Sequence variants of a minibinder against a DUF3168 domain-containing protein

The target is a DUF3168 domain-containing protein from Pseudomonadota.

Target sequence: MSLEQDFARAAIDWLAGDAALVAQVNGVFHRSPARIAAPYVVLEDVLATDWSTKDRPGREARLAFTIRDGSDDSGPAAAITAALEARLAAMPPTGGGYRMVSLSPLRSRTLRIDALWLVTLDYRARLLQL

Starting binder sequence: SETITITRKGNILKIEVEDGKSYELEYDPSDEKDGKVPVIADIYDKDDELIIPDLTFEIDLNQ

Backbone model:
């Protein structure tokens, strides 16, 4: 199992463990669910490149978290975004077989698509093998 | 963060970006399943720079 796949699983579990976030969504998924009503959170496919040190295997992973909400205004999507960002900022630095050296926000975009609010949050994780 | 508005009129999507600029693209409603059409679109900013490649979303034909 790759470091980035282990991290993605840990991130989903970490997000699912936050009562403030979970109360606002119908679920947190890795890859889009087939038939789940908004609002929900998805971690999209993770892309990674080598980030090894001299002594340790490492990966640099790009993670896109997306939030989908069907409310008339952007307030509920913004609240979910804030909860997601706060929870990720508290992500533990050590997990199953990896050390998270950093988890950095890169970019945030909000789209209004028809009757749907979609927020994309791009993060960069730098991981070393334990 | 940025806000981009995508509205639908028939099979045309209007993408509104900053400074009152907008552009249109057409989607194919024949890909519909359960009242929804998957769309993949490149999103450009007001300066015609590509900012979101291959954005995937669904159009709800029922409303």
């Amino acid at each position: 199992m790759s470091l980035e796949q282990d991290f993605a699983r840990a991130a989903i579990d970490w997000l699912a463990g936050d009562a403030a976030l979970v109360a606002q969504v119908n679920g947190v998924f890795h890859r889009s669910p087939a038939r789940i009503a908004a609002p929900y959170v998805v971690l999209e496919d993770v892309l990674a490149t080598d980030w090894s040190t001299k002594d340790r295997p490492g990966r640099e992973a790009r993670l896109a978290f997306t939030i989908r909400d069907g409310s008339d205004d952007s307030g509920p999507a913004a609240a979910i975004t804030a909860a997601l960002e706060a929870r990720l900022a508290a992500m533990p630095p050590t997990g199953g077989g990896y050390r998270m050296v950093s988890l950095s926000p890169l970019r945030s975009r909000t789209l209004r698509i028809d009757a749907l609010w979609l927020v994309t949050l791009d993060y960069r994780a730098r991981l070393l093998q334990l | 963060s940025e806000t981009i508005t995508i509205t639908r009129k028939g099979n045309i999507l209007k993408i509104e970006v900053e400074d009152g600029k907008s552009y249109e693209l057409e989607y194919d409603p024949s890909d519909e399943k359960d009242g929804k059409v998957p769309v993949i679109a490149d999103i450009y900013d007001k300066d015609d720079e590509l900012i979101i490649p291959d954005l995937t979303f669904e159009i709800d034909l029922n409303q």

All structures and all effects of sequence changes described here are computed predictions rather than measurements.

The first variant carries T7K, and predicted affinity is essentially unchanged. The replacement adds a long, positively charged side chain to the binder's first strand, but the binder has no reliable placement on the target with either Thr7 or Lys7. The starting design remains the running best.

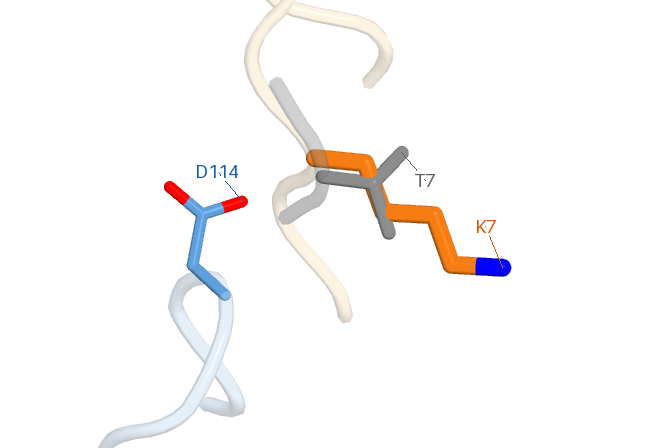
T7K near target Asp114, with the old side chain in gray, the new one in orange and the target residue in blue. Only one of the repeated predictions is pictured each time, with dashes for its possible hydrogen bonds; the description keeps to bonds found in a majority of the models.

Combining I6M with T7K raises predicted affinity sharply. The binder now adopts a defined position, in which its Met6 packs against target Leu111 and forms backbone hydrogen bonds with target Arg112 and Asp114. Binder Lys7 only grazes Asp114. Since T7K alone has no clear effect, the gain traces to I6M, at least with Lys7 present. Flexible, unbranched methionine may fit this nonpolar surface better than isoleucine, which branches next to the backbone. Both replacements are carried forward.

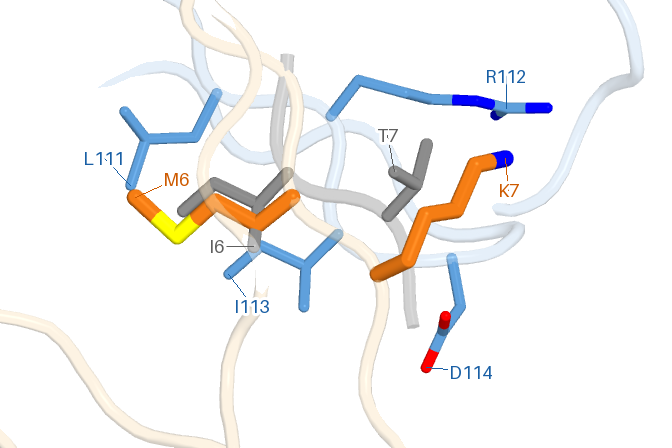
I6M and T7K with target Leu111, Arg112, Ile113 and Asp114.

With I4V and F57V, predicted affinity falls steeply. In the running best, binder Ile4 pairs its backbone with target Thr110 and Arg112 and rests on Leu111, while Phe57, in the binder's fifth strand, covers target Leu111 and Ile113. The variant cannot be placed with confidence. Two smaller side chains probably leave this hydrophobic patch poorly covered, though their effects cannot be separated.

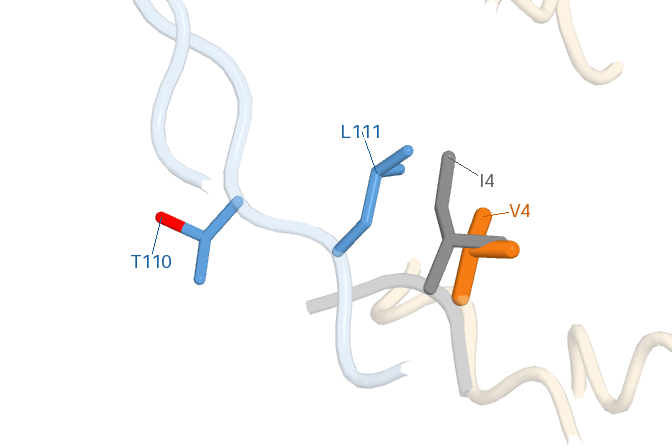
I4V overlaid on the earlier design's pose, with target Thr110 and Leu111.

The next variant pairs T3V with T5Y, and its predicted affinity is higher. Binder Thr3, just before the first strand, contacts target Thr110, whereas the similarly shaped but nonpolar Val3 also reaches target Trp117. Binder Tyr5 lies against target Arg112 as Thr5 does, but its ring may offer the arginine a broader surface. Either replacement could account for the gain, which comes even though binder Glu58 now approaches the like charge of target Glu44. This variant becomes the running best.

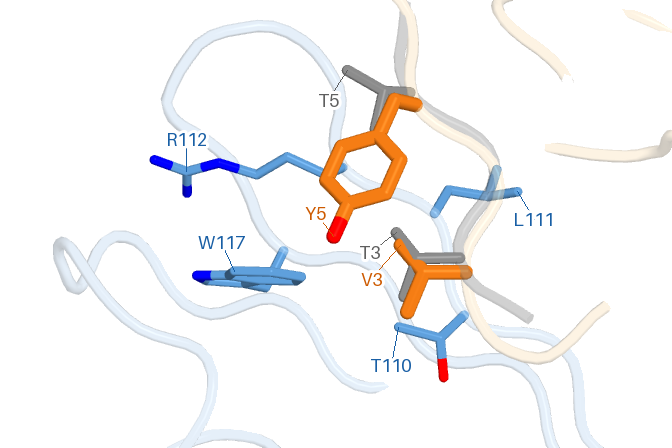
T3V and T5Y with target Thr110, Leu111, Arg112 and Trp117.

The single replacement I59M, in the fifth strand, gives higher predicted affinity. Neither Ile59 nor Met59 touches the target consistently at this stage, so direct contacts do not explain the result. The neighboring binder residue Asp60 gains packing against target Leu116, which suggests a small local adjustment. Met59 is kept.

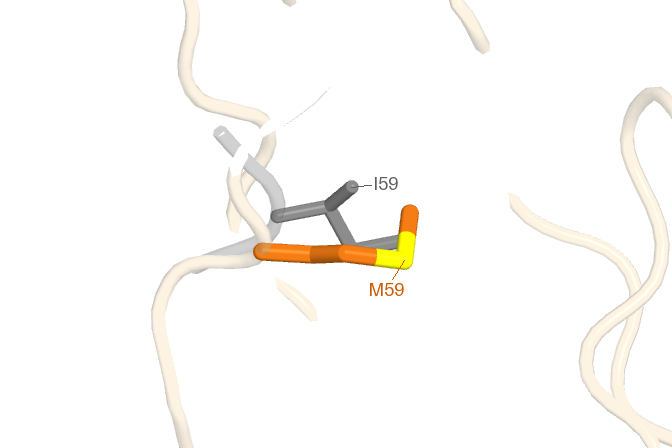
I59M, with no target residue close enough to be drawn.

For V3T with M6P, predicted affinity is much lower. Binder Val3 contacts target Thr110 in the running best, and binder Met6 spans target Leu111 and Ile113 while hydrogen bonding through its backbone. The variant has no dependable binding position. Proline lacks an amide hydrogen and fits poorly in a paired strand, making it the likelier cause, although the return to Thr3 may contribute.

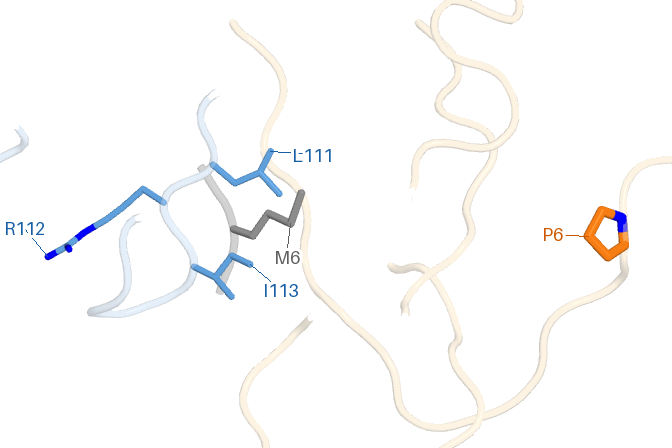
M6P overlaid on the earlier design's pose, with target Leu111, Arg112 and Ile113.

Introducing I4N and D34Y also lowers predicted affinity greatly. Binder Ile4 packs against target Arg109 and Leu111, whereas Asp34, in a binder loop, only brushes target Ala34. After the replacements, the arrangement of the complex is uncertain. Polar asparagine would be a poor partner for Leu111, but an effect of the bulky tyrosine cannot be excluded.

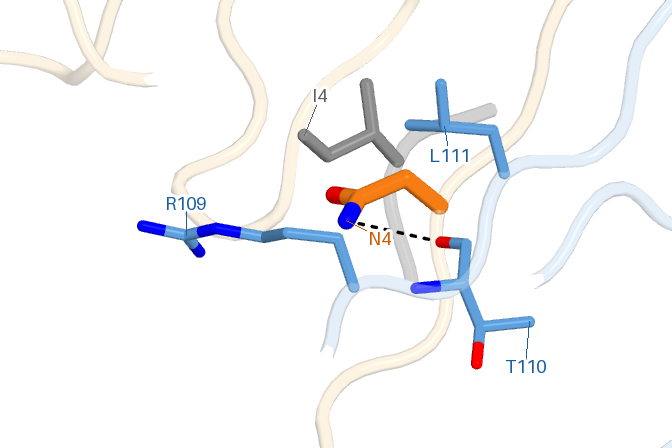
I4N with target Arg109, Thr110 and Leu111.

The adjacent replacements F57L and E58M bring a large fall in predicted affinity. Binder Phe57 lies across target Leu111, Ile113 and Leu118. Binder Glu58 hydrogen bonds to target Ser32 and has a backbone hydrogen bond with target Arg68. Methionine removes the negative charge near target Glu44, yet no reliable complex emerges. Any relief of repulsion seems outweighed by losing the aromatic ring, the polar contact with Ser32, or both.

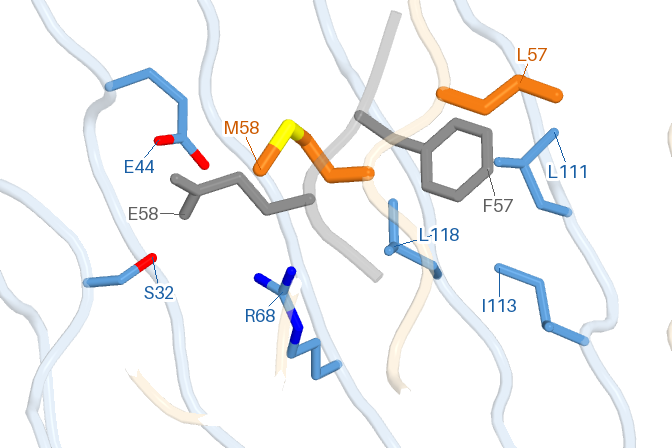
F57L and E58M overlaid on the earlier design's pose, with target Ser32, Glu44, Arg68, Leu111, Ile113 and Leu118.

Y5T and M6I restore two starting residues, and predicted affinity falls far below that of the running best. The binder gives up the tyrosine on target Arg112 and the methionine on target Leu111 and Ile113, and its placement becomes unresolved. This agrees with the earlier indication that position 6 needs a particular shape as well as hydrophobicity, although Tyr5 is lost at the same time.

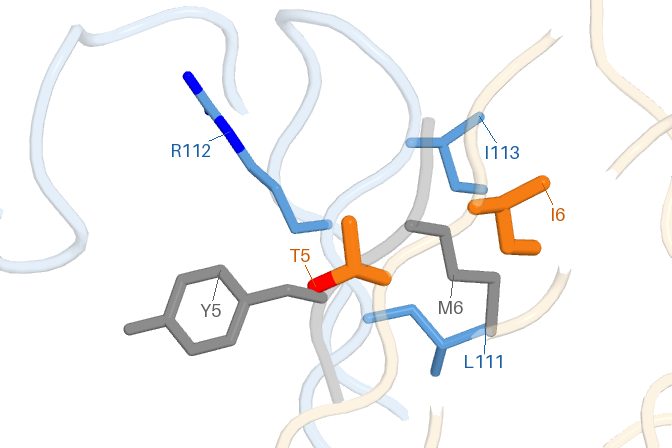
Y5T and M6I with target Leu111, Arg112 and Ile113.

A variant bearing I52Q and F57Y has much lower predicted affinity. Binder Ile52 sits in a loop and makes only marginal contact with target Arg109, while binder Phe57 meets target Leu111, Ile113 and Leu118. The variant finds no well-defined position. Burying a tyrosine hydroxyl among these nonpolar side chains could be costly, and glutamine might separately disturb the loop.

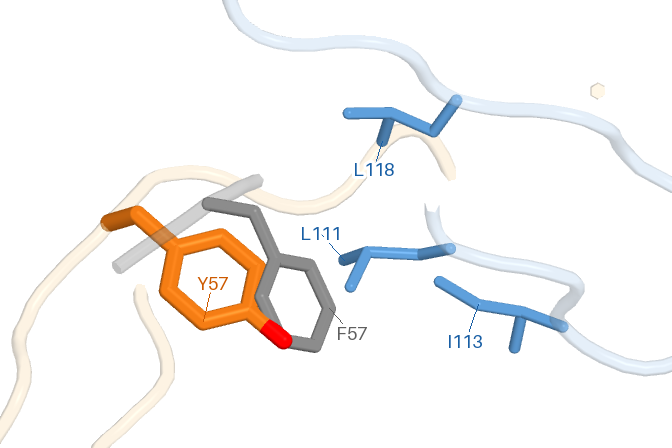
F57Y overlaid on the earlier design's pose, with target Leu111, Ile113 and Leu118.

With R8K and Y23H, predicted affinity rises. In the binder's first strand, Lys8 retains the backbone hydrogen bond that Arg8 makes with target Asp114 and adds a salt bridge to it. Position 23, in the third strand, has no persistent target contact as either tyrosine or histidine. Elsewhere, binder Val3 regains target Trp117 and binder Ile52 settles against target Arg109, while binder Pro53 and Asp54 lose backbone hydrogen bonds with Arg109 and Asp54 loses a salt bridge to target Arg107. The new ion pair is a plausible source of the gain, but neither replacement is tested alone. Both enter the running best.

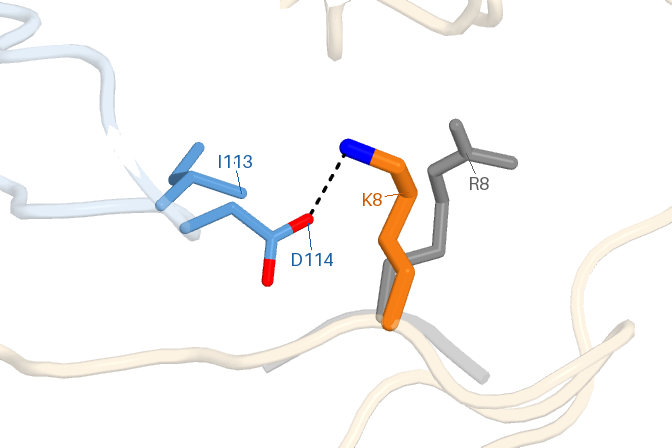
R8K with target Ile113 and Asp114.

I4Q together with D34L sends predicted affinity sharply lower. Binder Ile4 and Asp34 pack against target Leu111 and Ala34, respectively, and without them the binder is not reliably positioned. Glutamine could in principle keep the backbone pairing at position 4, so a loss of nonpolar packing is a reasonable explanation. As with asparagine at this position, however, Asp34 changes too.

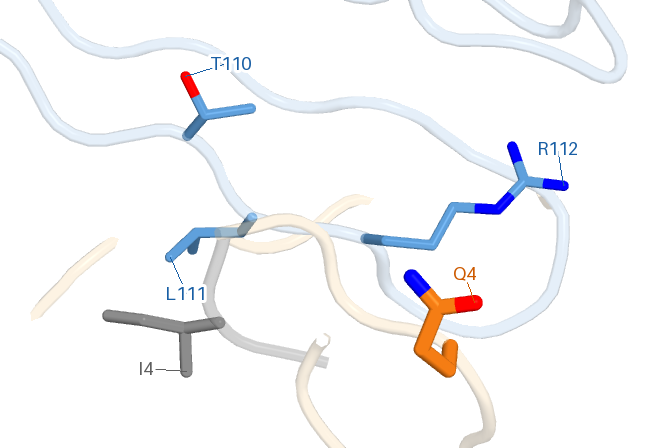
I4Q overlaid on the earlier design's pose, with target Thr110, Leu111 and Arg112.

When M6V and K7F are made together, predicted affinity falls substantially. The binder stays docked, and its Val6 keeps the backbone hydrogen bonds and the contact with target Ile113 but no longer reaches Leu111. Binder Phe7, like Lys7, only skims target Asp114. The salt bridge from binder Lys8 to Asp114 disappears, as does the packing of binder Val3 on target Trp117 and binder Asp34 on target Ala34. A new salt bridge between binder Glu58 and target Arg68 evidently does not compensate. Strand pairing thus appears insufficient without the surrounding side-chain contacts.

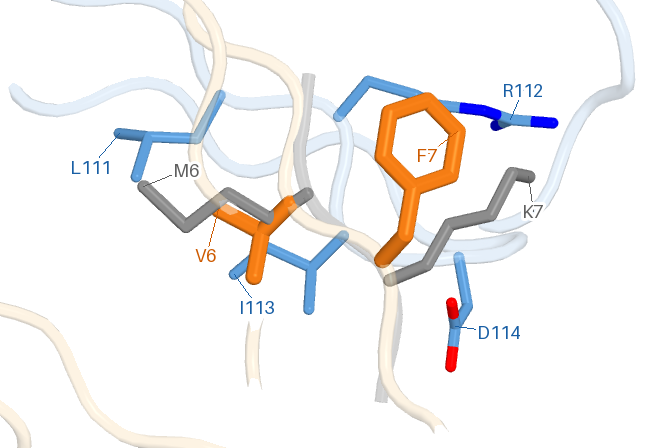
M6V and K7F with target Leu111, Arg112, Ile113 and Asp114.

The combination of I52V and L55Q yields far lower predicted affinity. Binder Ile52 leans on target Arg109, and Leu55, in the binder's fifth strand, lightly touches Arg109 and Leu111. No trustworthy placement is found for the variant. Shortening one side chain and making the other polar may weaken the edge of the hydrophobic interface or the binder's own packing.

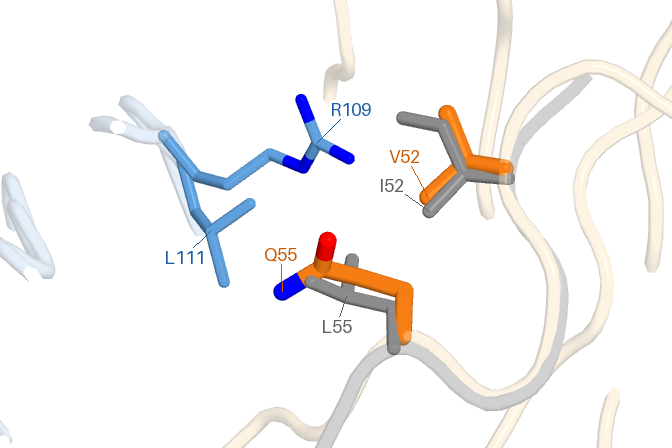
I52V and L55Q overlaid on the earlier design's pose, with target Arg109 and Leu111.

After M6K and L13W, predicted affinity is again much lower. Binder Met6 sits on target Leu111 and Ile113, and Leu13, in the binder's second strand, is just within reach of Ile113. The variant lacks a settled position. Lysine is unbranched like methionine but would bring a charge onto nonpolar surface, and tryptophan may crowd the same region.

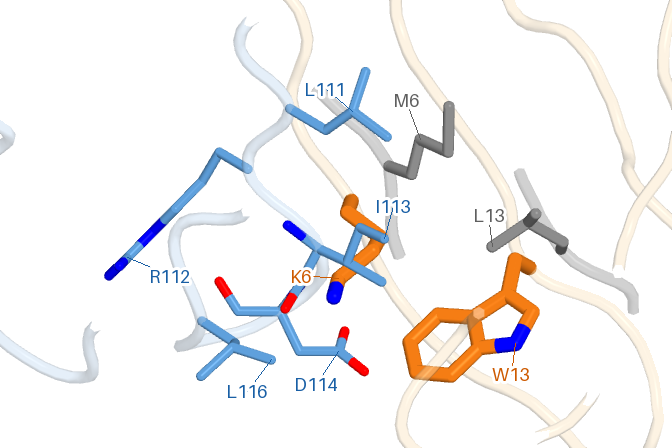
M6K and L13W overlaid on the earlier design's pose, with target Leu111, Arg112, Ile113, Asp114 and Leu116.

Pairing K7M with L55E causes a steep fall in predicted affinity. Binder Lys7 has only glancing contact with target Asp114, as does binder Leu55 with target Arg109 and Leu111, so these contacts hardly explain why the variant loses its defined placement. Glutamate might be expected to suit the nearby arginine, but Leu55 may instead be needed for nonpolar packing within the binder. The running best is unchanged.

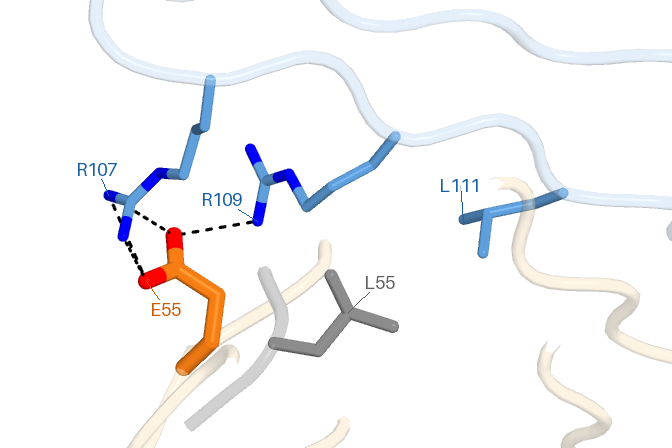
L55E with target Arg107, Arg109 and Leu111.

The best design overall carries T3V, T5Y, I6M, T7K, R8K, Y23H and I59M. Its interface is confidently modeled, and its predicted affinity is far higher than that of the starting design.

Final binder sequence: SEVIYMKKKGNILKIEVEDGKSHELEYDPSDEKDGKVPVIADIYDKDDELIIPDLTFEMDLNQ

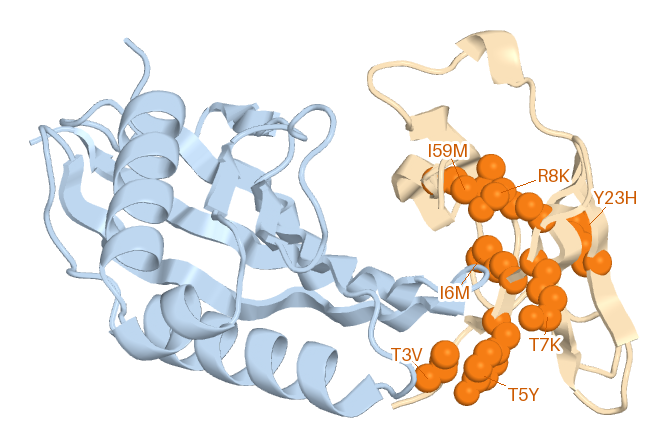
The whole final complex, with the target in pale blue, the binder in pale orange and side chains that differ from the start as orange spheres.

Against this target, the predictions favor a binder strand that pairs with the backbone of target Thr110, Arg112 and Asp114, together with nonpolar side chains covering target Leu111, Ile113 and Leu118. The central binder residues are an aliphatic Ile4, a long, unbranched Met6 and an aromatic Phe57. Of these, Met6 has the most direct support, because the other two change only alongside a second replacement. Along the same strand, the favored design places a small nonpolar Val3 on target Thr110 and Trp117, an aromatic Tyr5 on target Arg112 and a positive Lys8 beside target Asp114.

Around this center, binder Ile52 and Met59 add packing on target Arg109 and Ile113, respectively, in the final model, and binder Asp34 rests on target Ala34. Polar side chains serve the rim: binder Lys36 hydrogen bonds to target Tyr40, binder Glu58 to target Ser32, and binder Asp60 forms a salt bridge with target Arg68. With the caution that most evidence comes from paired replacements, the predictions disfavor proline, charge or beta-branching at binder position 6, smaller or polar residues at 4 and 52, a smaller or hydroxyl-bearing side chain at 57, and polar or charged residues at 55.